Q: A phenylalanine on one strand of the target, a PqqD family protein from Rhodobacterales, offers its ring amid acidic neighbors. A four-helix minibinder of 69 residues is modelled against this site.

Target sequence: MADIQQAGAFQPAGPDIVHEEFDGDMVILNLSCGQYFGLNESGALLWKAISEGHALAEIQAGTGRDDEVAGFVETLRGHGLITPADQSVPLPDTLLAALRGAAPGPTVDCYDDLADLIIADPIHDTDPEAGWPKRPDGF

Starting binder: SYRERLRELIRRASESELKYVFFYAYLQYGFAEALIIAILILKKLGFSREEIPEKIRKLHKELTEYVRQ

Modelled complex:
């Protein structure tokens, strides 16, 4: 019980794991290896629950999708996207409801066709006045 | 917040606005965030899995050429 390494929760593997979500689509970048990942809505919700440190067992019990959740976690772990967390955080009812309602089941696709660009030294901060494209309305 | 404004811009960005959004995100959040945002916009616009890397490489080249001047 007091062994925090047995909390059964995860967190993003490190600061090199960057993600963003839009309308149920999610993209994750692993800056250390140059892979990027596309997740569907169910995958994005499950990533949110896992990356926020909710216990795997709580997610499984609340959704009833034990094998699906375990398989998704193993896939994320196998890609180096998550690592064990020291503590777990209680799963909010609103997130659990979203997880229960999400269908089809979670998907994650891995791509490496931009790896050289993602790994390379990115463009450094520059003079913002140097011939920028025209700003669209609403900026 | 900037995050909320950026999400609205992603929702309504056209292909012609993509370069501006990419540069804006780069300045506000850095290259990694700009890259993710560009991928998300291209997915929203319906570009295929094969087309997206090609579009991203063009954006990166344009940004690189732009900042060297």
């Amino acid at each position: 019980m007091a062994d925090i390494q047995q909390a059964g929760a995860f967190q993003p593997a490190g600061p090199d794991i960057v993600h963003e979500e839009f309308d149920g689509d999610m993209v994750i970048l692993n800056l250390s290896c140059g892979q990027y990942f596309g997740l569907n809505e169910s995958g994005a919700l499950l990533w949110k629950a896992i990356s926020e440190g909710h216990a795997l067992a709580e997610i499984q019990a609340g959704t009833g999708r034990d094998d699906e959740v375990a398989g998704f976690v193993e896939t994320l772990r196998g890609h180096g996207l998550i690592t064990p967390a020291d503590q777990s955080v209680p799963l909010p009812d609103t997130l659990l409801a979203a997880l229960r309602g999400a269908a089809p089941g979670p998907t994650v696709d891995c791509y490496d066709d931009l790896a050289d660009l993602i790994i390379a030294d990115p463009i450094h901060d520059t003079d913002p006045e140097a011939g920028w494209p025209k700003r669209p309305d609403g900026f | 917040s900037y995050r909320e404004r950026l999400r609205e811009l992603i929702r309504r960005a056209s292909e012609s606005e993509l370069k501006y959004v990419f540069f804006y995100a780069y300045l506000q959040y850095g290259f990694a965030e700009a890259l993710i945002i560009a991928i998300l916009i291209l997915k929203k616009l319906g570009f295929s899995r094969e087309e997206i890397p090609e579009k991203i490489r063009k954006l990166h080249k344009e940004l690189t050429e732009y900042v060297r001047q």

What do the answers rest on?

A: Every structure and effect here is computed rather than measured. Each trial mutates the template, the best binder so far, and is compared with it.

Q: What would you anticipate from L to S at position 9, Y to F at 24 and R to W at 49?

A: Essentially no predicted change, so the template stays. Binder positions 9 and 24 largely let go of target F139. On helix 4, W49 trades a salt bridge with target D113 for packing against V27, Y36 and G38, so gains may offset losses.

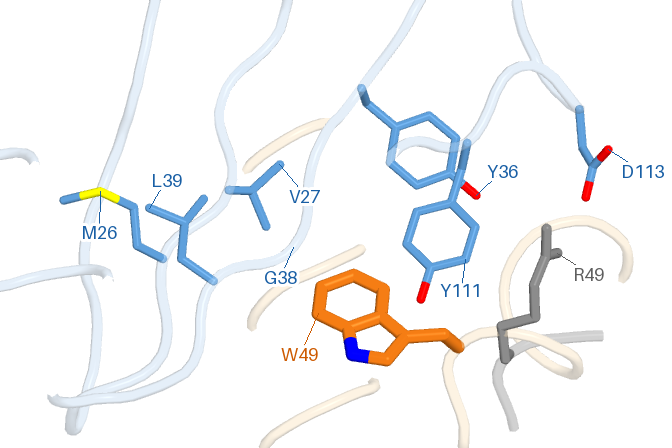
R to W at position 49, with the old side chain gray, the new one orange and target residues, including Y36, Y111 and D113, blue. Each close-up shows one of several predicted models, with close polar atoms joined by dashes; the text goes by what most predictions agree on, which may be fewer bonds.

Q: How do R to H at position 3, Y to H at 20 and I to Y at 36 change binding?

A: They erode predicted binding severely, leaving no reliable pose. In the template, binder R3 pairs with target E20, and binder I36 on helix 3 nestles against target V18, V27 and L29. Tyrosine may be too bulky there, though any of the mutations could be responsible.

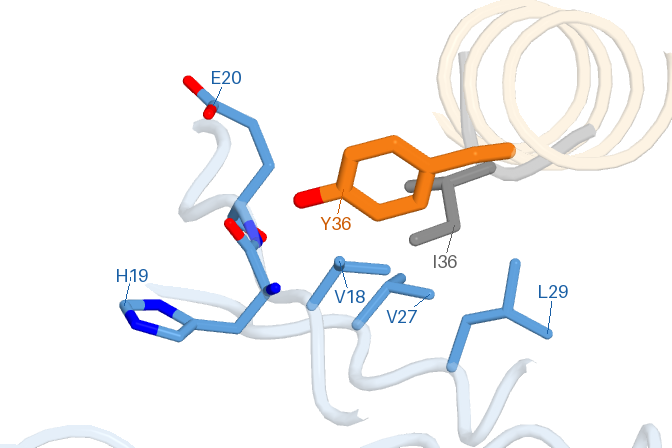
I to Y at position 36, with target V18, H19, E20, V27 and L29.

Q: Do R to K at position 11, L to R at 35 and R to F at 57 improve affinity?

A: No, predicted affinity drops sharply, and the pose is again uncertain. Binder L35 normally rests on target L29 and I118, where a buried charge would probably be costly. Phenylalanine also cannot replace binder R57's salt bridge to target D116.

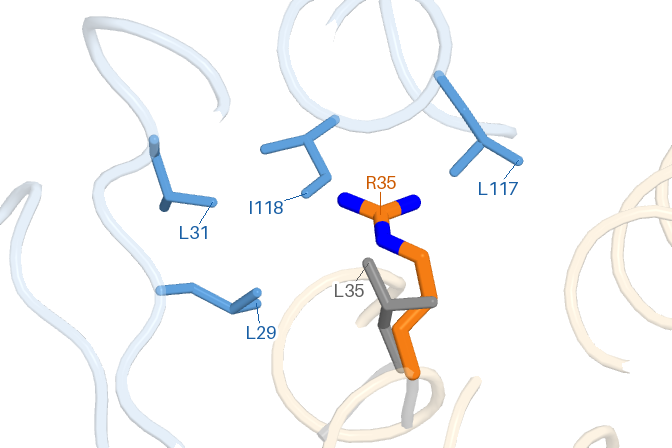
L to R at position 35, laid onto the template's pose, with target L29, L31, L117 and I118.

Q: Could Y to W at position 20, L to E at 40 and Y to Q at 66 give a tighter hold?

A: No, the predicted hold is looser. Binder L40 covers target F22 and V27. Glutamate there gains backbone hydrogen bonds but sits near the like charge of target D25, a plausible penalty. Binder Q66 also loses tyrosine's hydrogen bonds to the backbone of target G131 and W132.

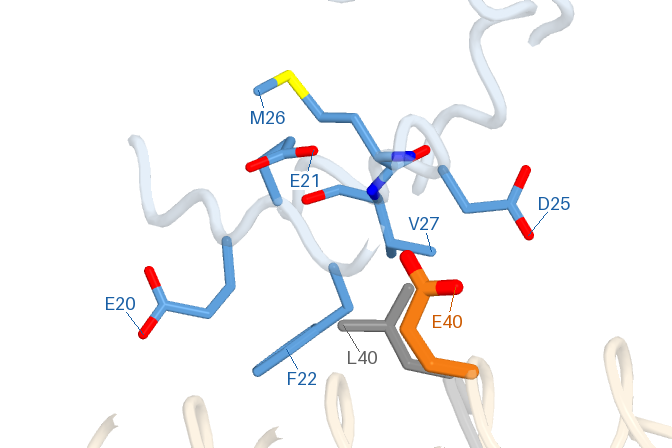
L to E at position 40, with target F22, D25, M26 and V27.

Q: What should I expect from Y to L at position 20, F to V at 23 and R to K at 57?

A: A predicted decline. Both smaller helix 2 side chains leave target P133. Binder K57 keeps the hydrogen bond to target D113's backbone but loses the D116 salt bridge, suggesting that positive charge alone cannot replace arginine's reach.

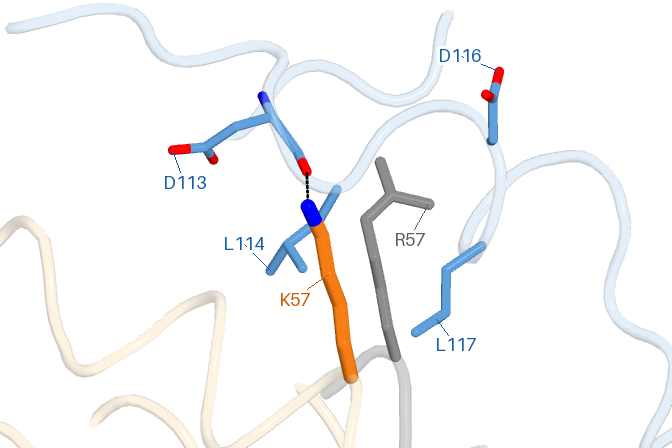
R to K at position 57, with target D113, L114, D116 and L117.

Q: What do E to F at position 17, K to H at 44 and H to I at 60 do to binding?

A: They weaken it in the prediction. Binder position 17 has no lasting contact either way, H44 gains a hydrogen bond to target D25, and I60 adds packing on target I123. Helices 1 and 2 lose touch with target F139, but the contacts give no clear explanation.

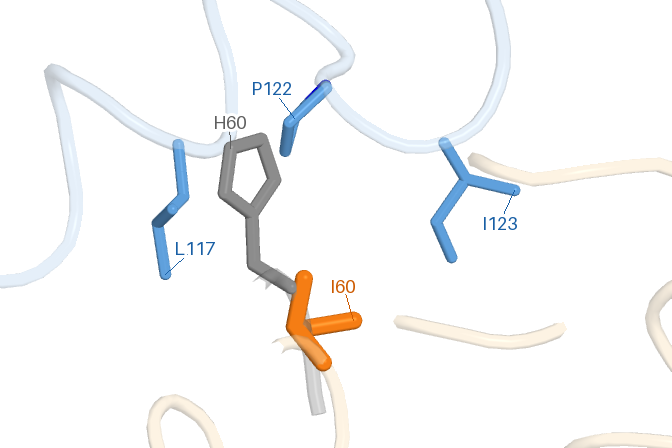
H to I at position 60, with target L117, P122 and I123.

Q: Tell me whether H to W at position 60 and Y to H at 66 improve affinity.

A: No, computed affinity falls. Binder W60 extends beyond target L117 to P122 and I123, but the shorter H66 keeps only target G131, losing W132 and P133. Binder Y26 also loses its backbone hydrogen bond to target I123. These losses may outweigh the added packing.

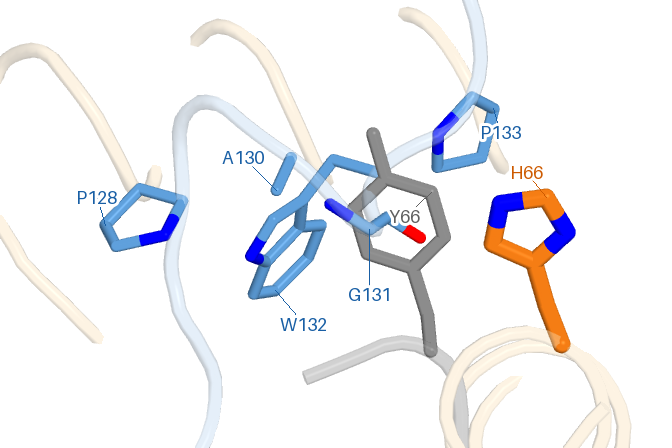
Y to H at position 66, with target G131, W132 and P133.

Q: Might E to Y at position 17, F to I at 23 and L to W at 63 tighten the hold?

A: No, the modelled hold loosens. Binder Y17 finds no steady partner, I23 gives up target P133, and W63 moves from target I123 to W132. Disturbed packing along this target loop is a possible cause.

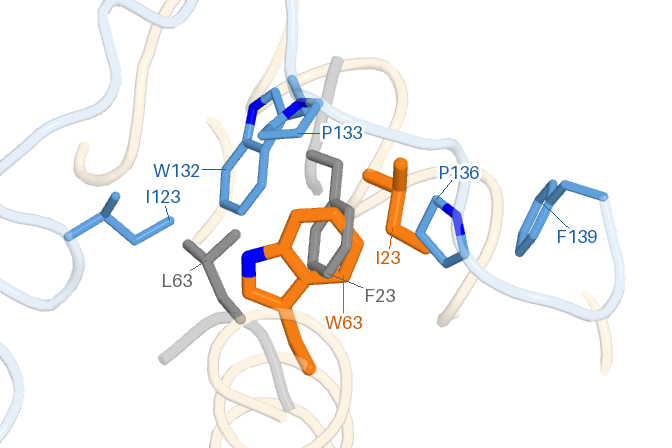
F to I at position 23 and L to W at 63, with target I123, W132 and P133.

Q: What outcome follows Y to E at position 20 and I to M at 56?

A: A predicted improvement, and this becomes the template. Binder E20 abandons tyrosine's packing on target P133, K134 and P136, while M56 stays on target L114. Elsewhere, binder Y26 gains a hydrogen bond to target D121, and binder F31 reaches target I118. Better seating may explain the gain, but neither mutation can claim it alone.

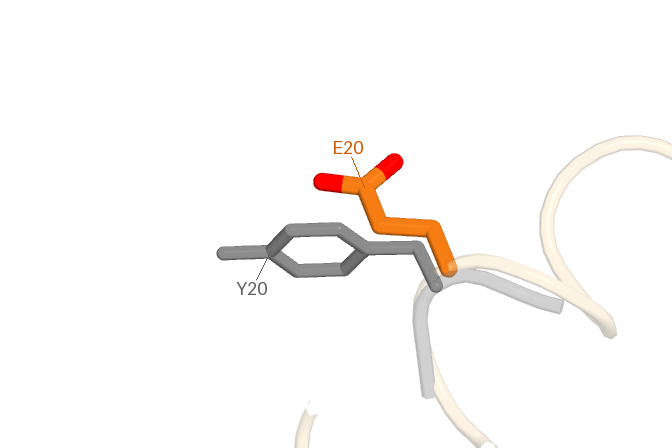
Y to E at position 20, with the old binder laid onto the new pose and no target residue close enough to draw.

Q: How does binding respond to L to A at position 27 and Y to A at 29?

A: Predicted binding erodes. Binder A27 loses leucine's contact with target W132, while position 29 has no steady partner before or after. The pose shifts and binder F31 leaves target I118 and A120, so these larger helix 2 side chains may support the binder's placement.

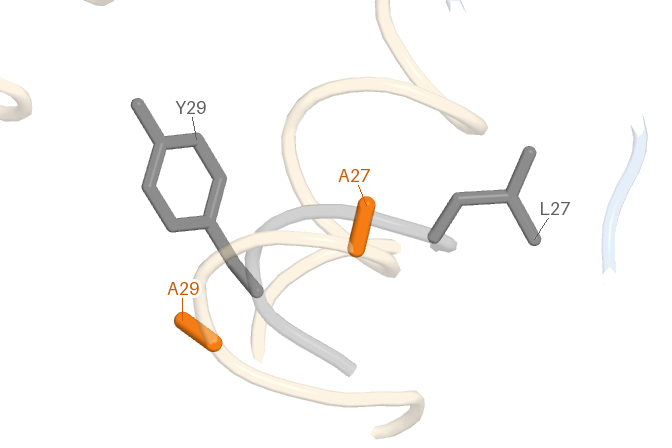
L to A at position 27 and Y to A at 29, with the old binder laid onto the new pose and no target residue close enough to draw.

Q: Is affinity higher with R to W at position 11, F to Y at 31 and P to Y at 53?

A: No, predicted affinity drops. Binder W11 and Y53 keep their predecessors' partners, and Y31 adds a hydrogen bond to target L117's backbone. Binder L35 loses target L117 and binder R57 loses target L114, perhaps through crowding.

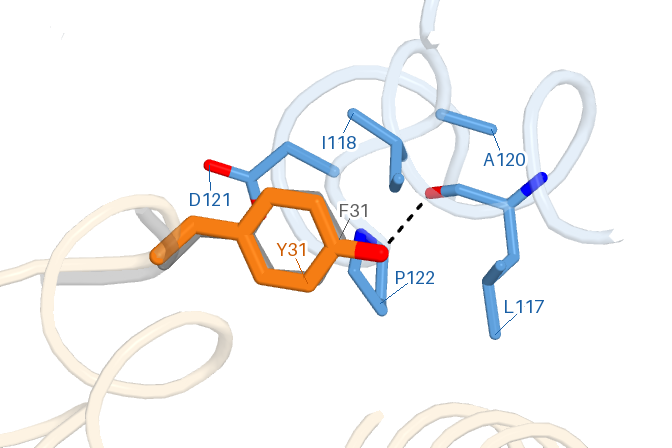
F to Y at position 31, with the old binder laid onto the new pose, beside target L117, I118 and P122.

Q: Could F to Y at position 31, P to T at 53 and H to R at 60 strengthen the hold?

A: Yes, the predicted hold is tighter, and all three enter the template. Binder Y31 again bonds to target L117's backbone, T53's hydroxyl offers target D113 a hydrogen bond that proline cannot, and R60 adds packing on target P122. Because Y31 also appears in the previous trial, the accompanying mutations evidently matter.

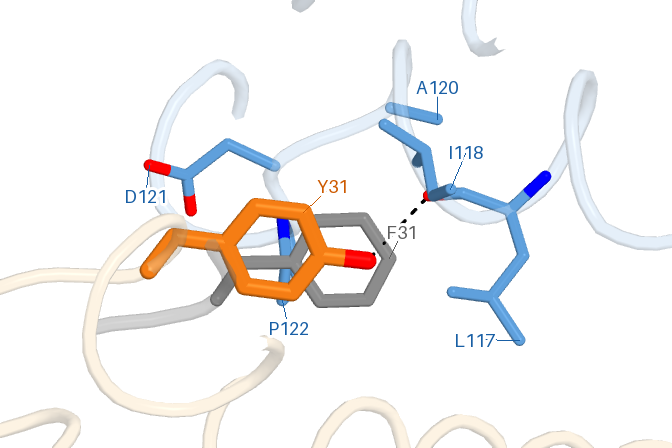
F to Y at position 31, with target L117, I118, A120, D121 and P122.

Q: What do you anticipate from F to I at position 23 and I to L at 36?

A: A predicted improvement, so both carry forward. Binder I23 reaches target P136, where phenylalanine had no steady contact in this template. Binder L36 touches the same strand residues as isoleucine, and its different branching may fit them better, though the two effects are not separated.

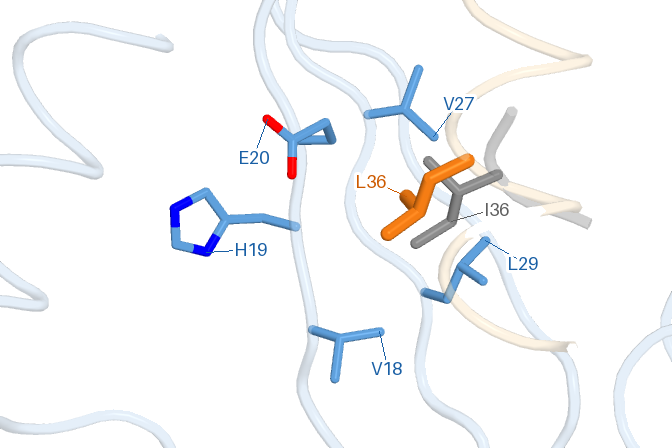
I to L at position 36, with target V18, H19, E20, V27 and L29.

Q: How do K to L at position 44, R to D at 49 and R to Y at 57 affect binding?

A: They reduce predicted binding. Binder L44 stays on target F22, but D49 and Y57 forfeit salt bridges to target D113 and D116. Removing positive charge opposite this acidic stretch probably hurts, although the W49 variant tolerates losing the first bridge.

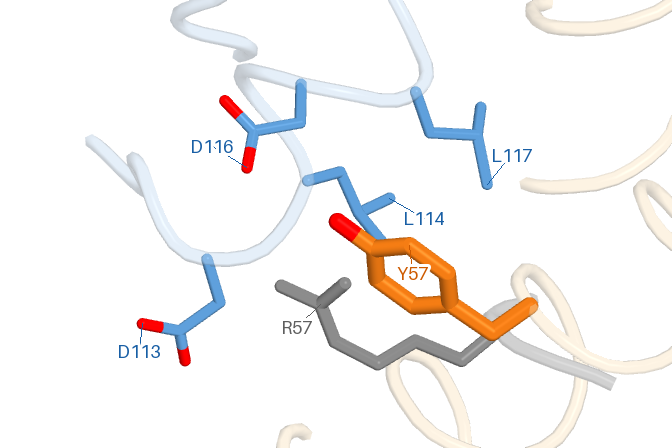
R to Y at position 57, with target D113, L114, D116 and L117.

Q: Does affinity improve with E to M at position 20 and L to G at 40?

A: No, predicted affinity falls steeply. Binder M20 adds contact with target G138, but G40 surrenders nearly all of leucine's packing across the target strands, and binder R11 and K44 lose target F22. Glycine probably leaves a hollow and may destabilize helix 3.

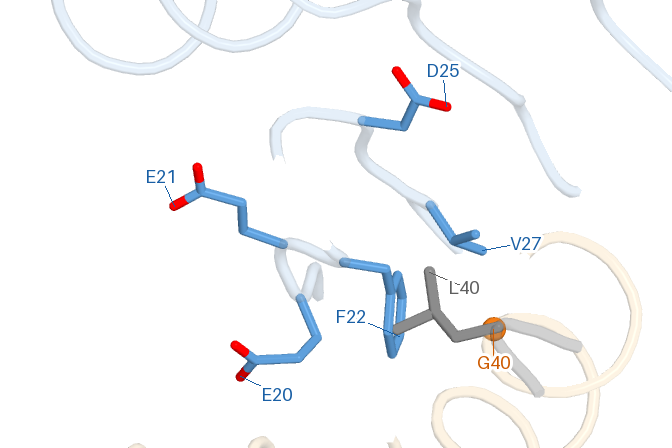
L to G at position 40, with target E20, E21, F22, D25 and V27.

Q: Could L to I at position 36, R to H at 49 and R to Y at 60 grip more tightly?

A: No, the predicted grip is looser. Binder I36 and Y60 keep the same partners, while H49 swaps the target D113 salt bridge for hydrogen bonds. Binder Y26 loses its bond to target I123's backbone, and binder Y31 leaves target I118. No single cause stands out.

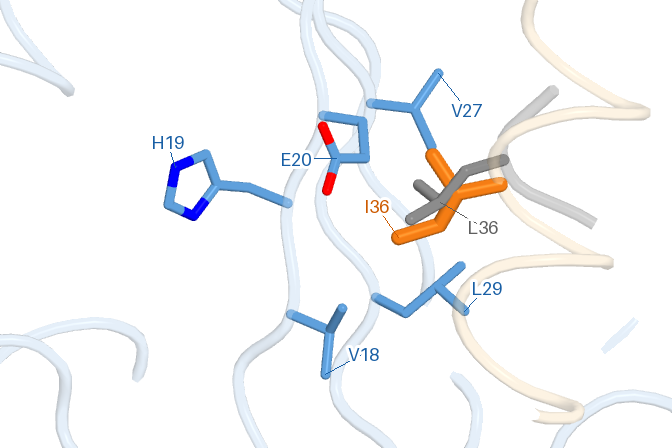
L to I at position 36, with target V18, H19, E20, V27 and L29.

Q: Which design is best overall?

A: The template from trial 13, carrying E20, I23, Y31, L36, T53, M56 and R60. Its interface is confidently modelled, and its predicted binding is far better than the starting binder's.

Final binder: SYRERLRELIRRASESELKEVFIYAYLQYGYAEALLIAILILKKLGFSREEITEKMRKLRKELTEYVRQ

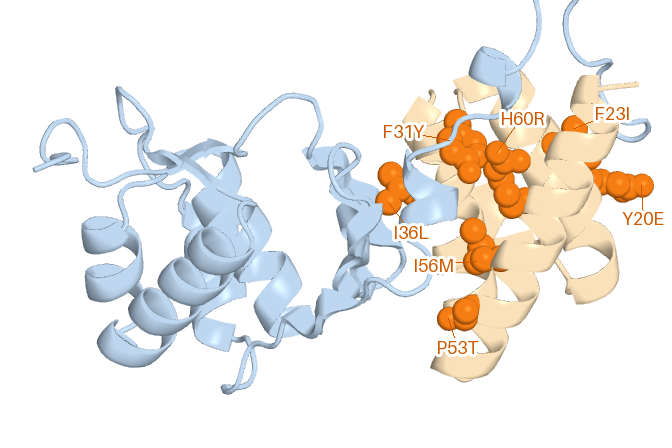
The final complex, with the target pale blue, the binder pale orange and side chains that differ from the start as orange spheres.

Q: What does this target want from a binder?

A: The predictions favor a hydrophobic helix 3, with leucines at binder positions 35, 36 and 40 covering target F22, V27, L29 and I118. Around it, they favor side chains that both pack and donate hydrogen bonds: binder Y26, Y31, R60 and Y66 toward the target's backbone, and T53 toward target D113. Arginine at binder position 57 suits target D116, and every variant replacing it fares worse.

They disfavor charge at binder positions 35 and 40, glycine at 40, tyrosine at 36, and trimming 27 and 29 together. Extra aromatic bulk brings no dependable gain. Because the mutations come in groups, each single-position preference remains an inference.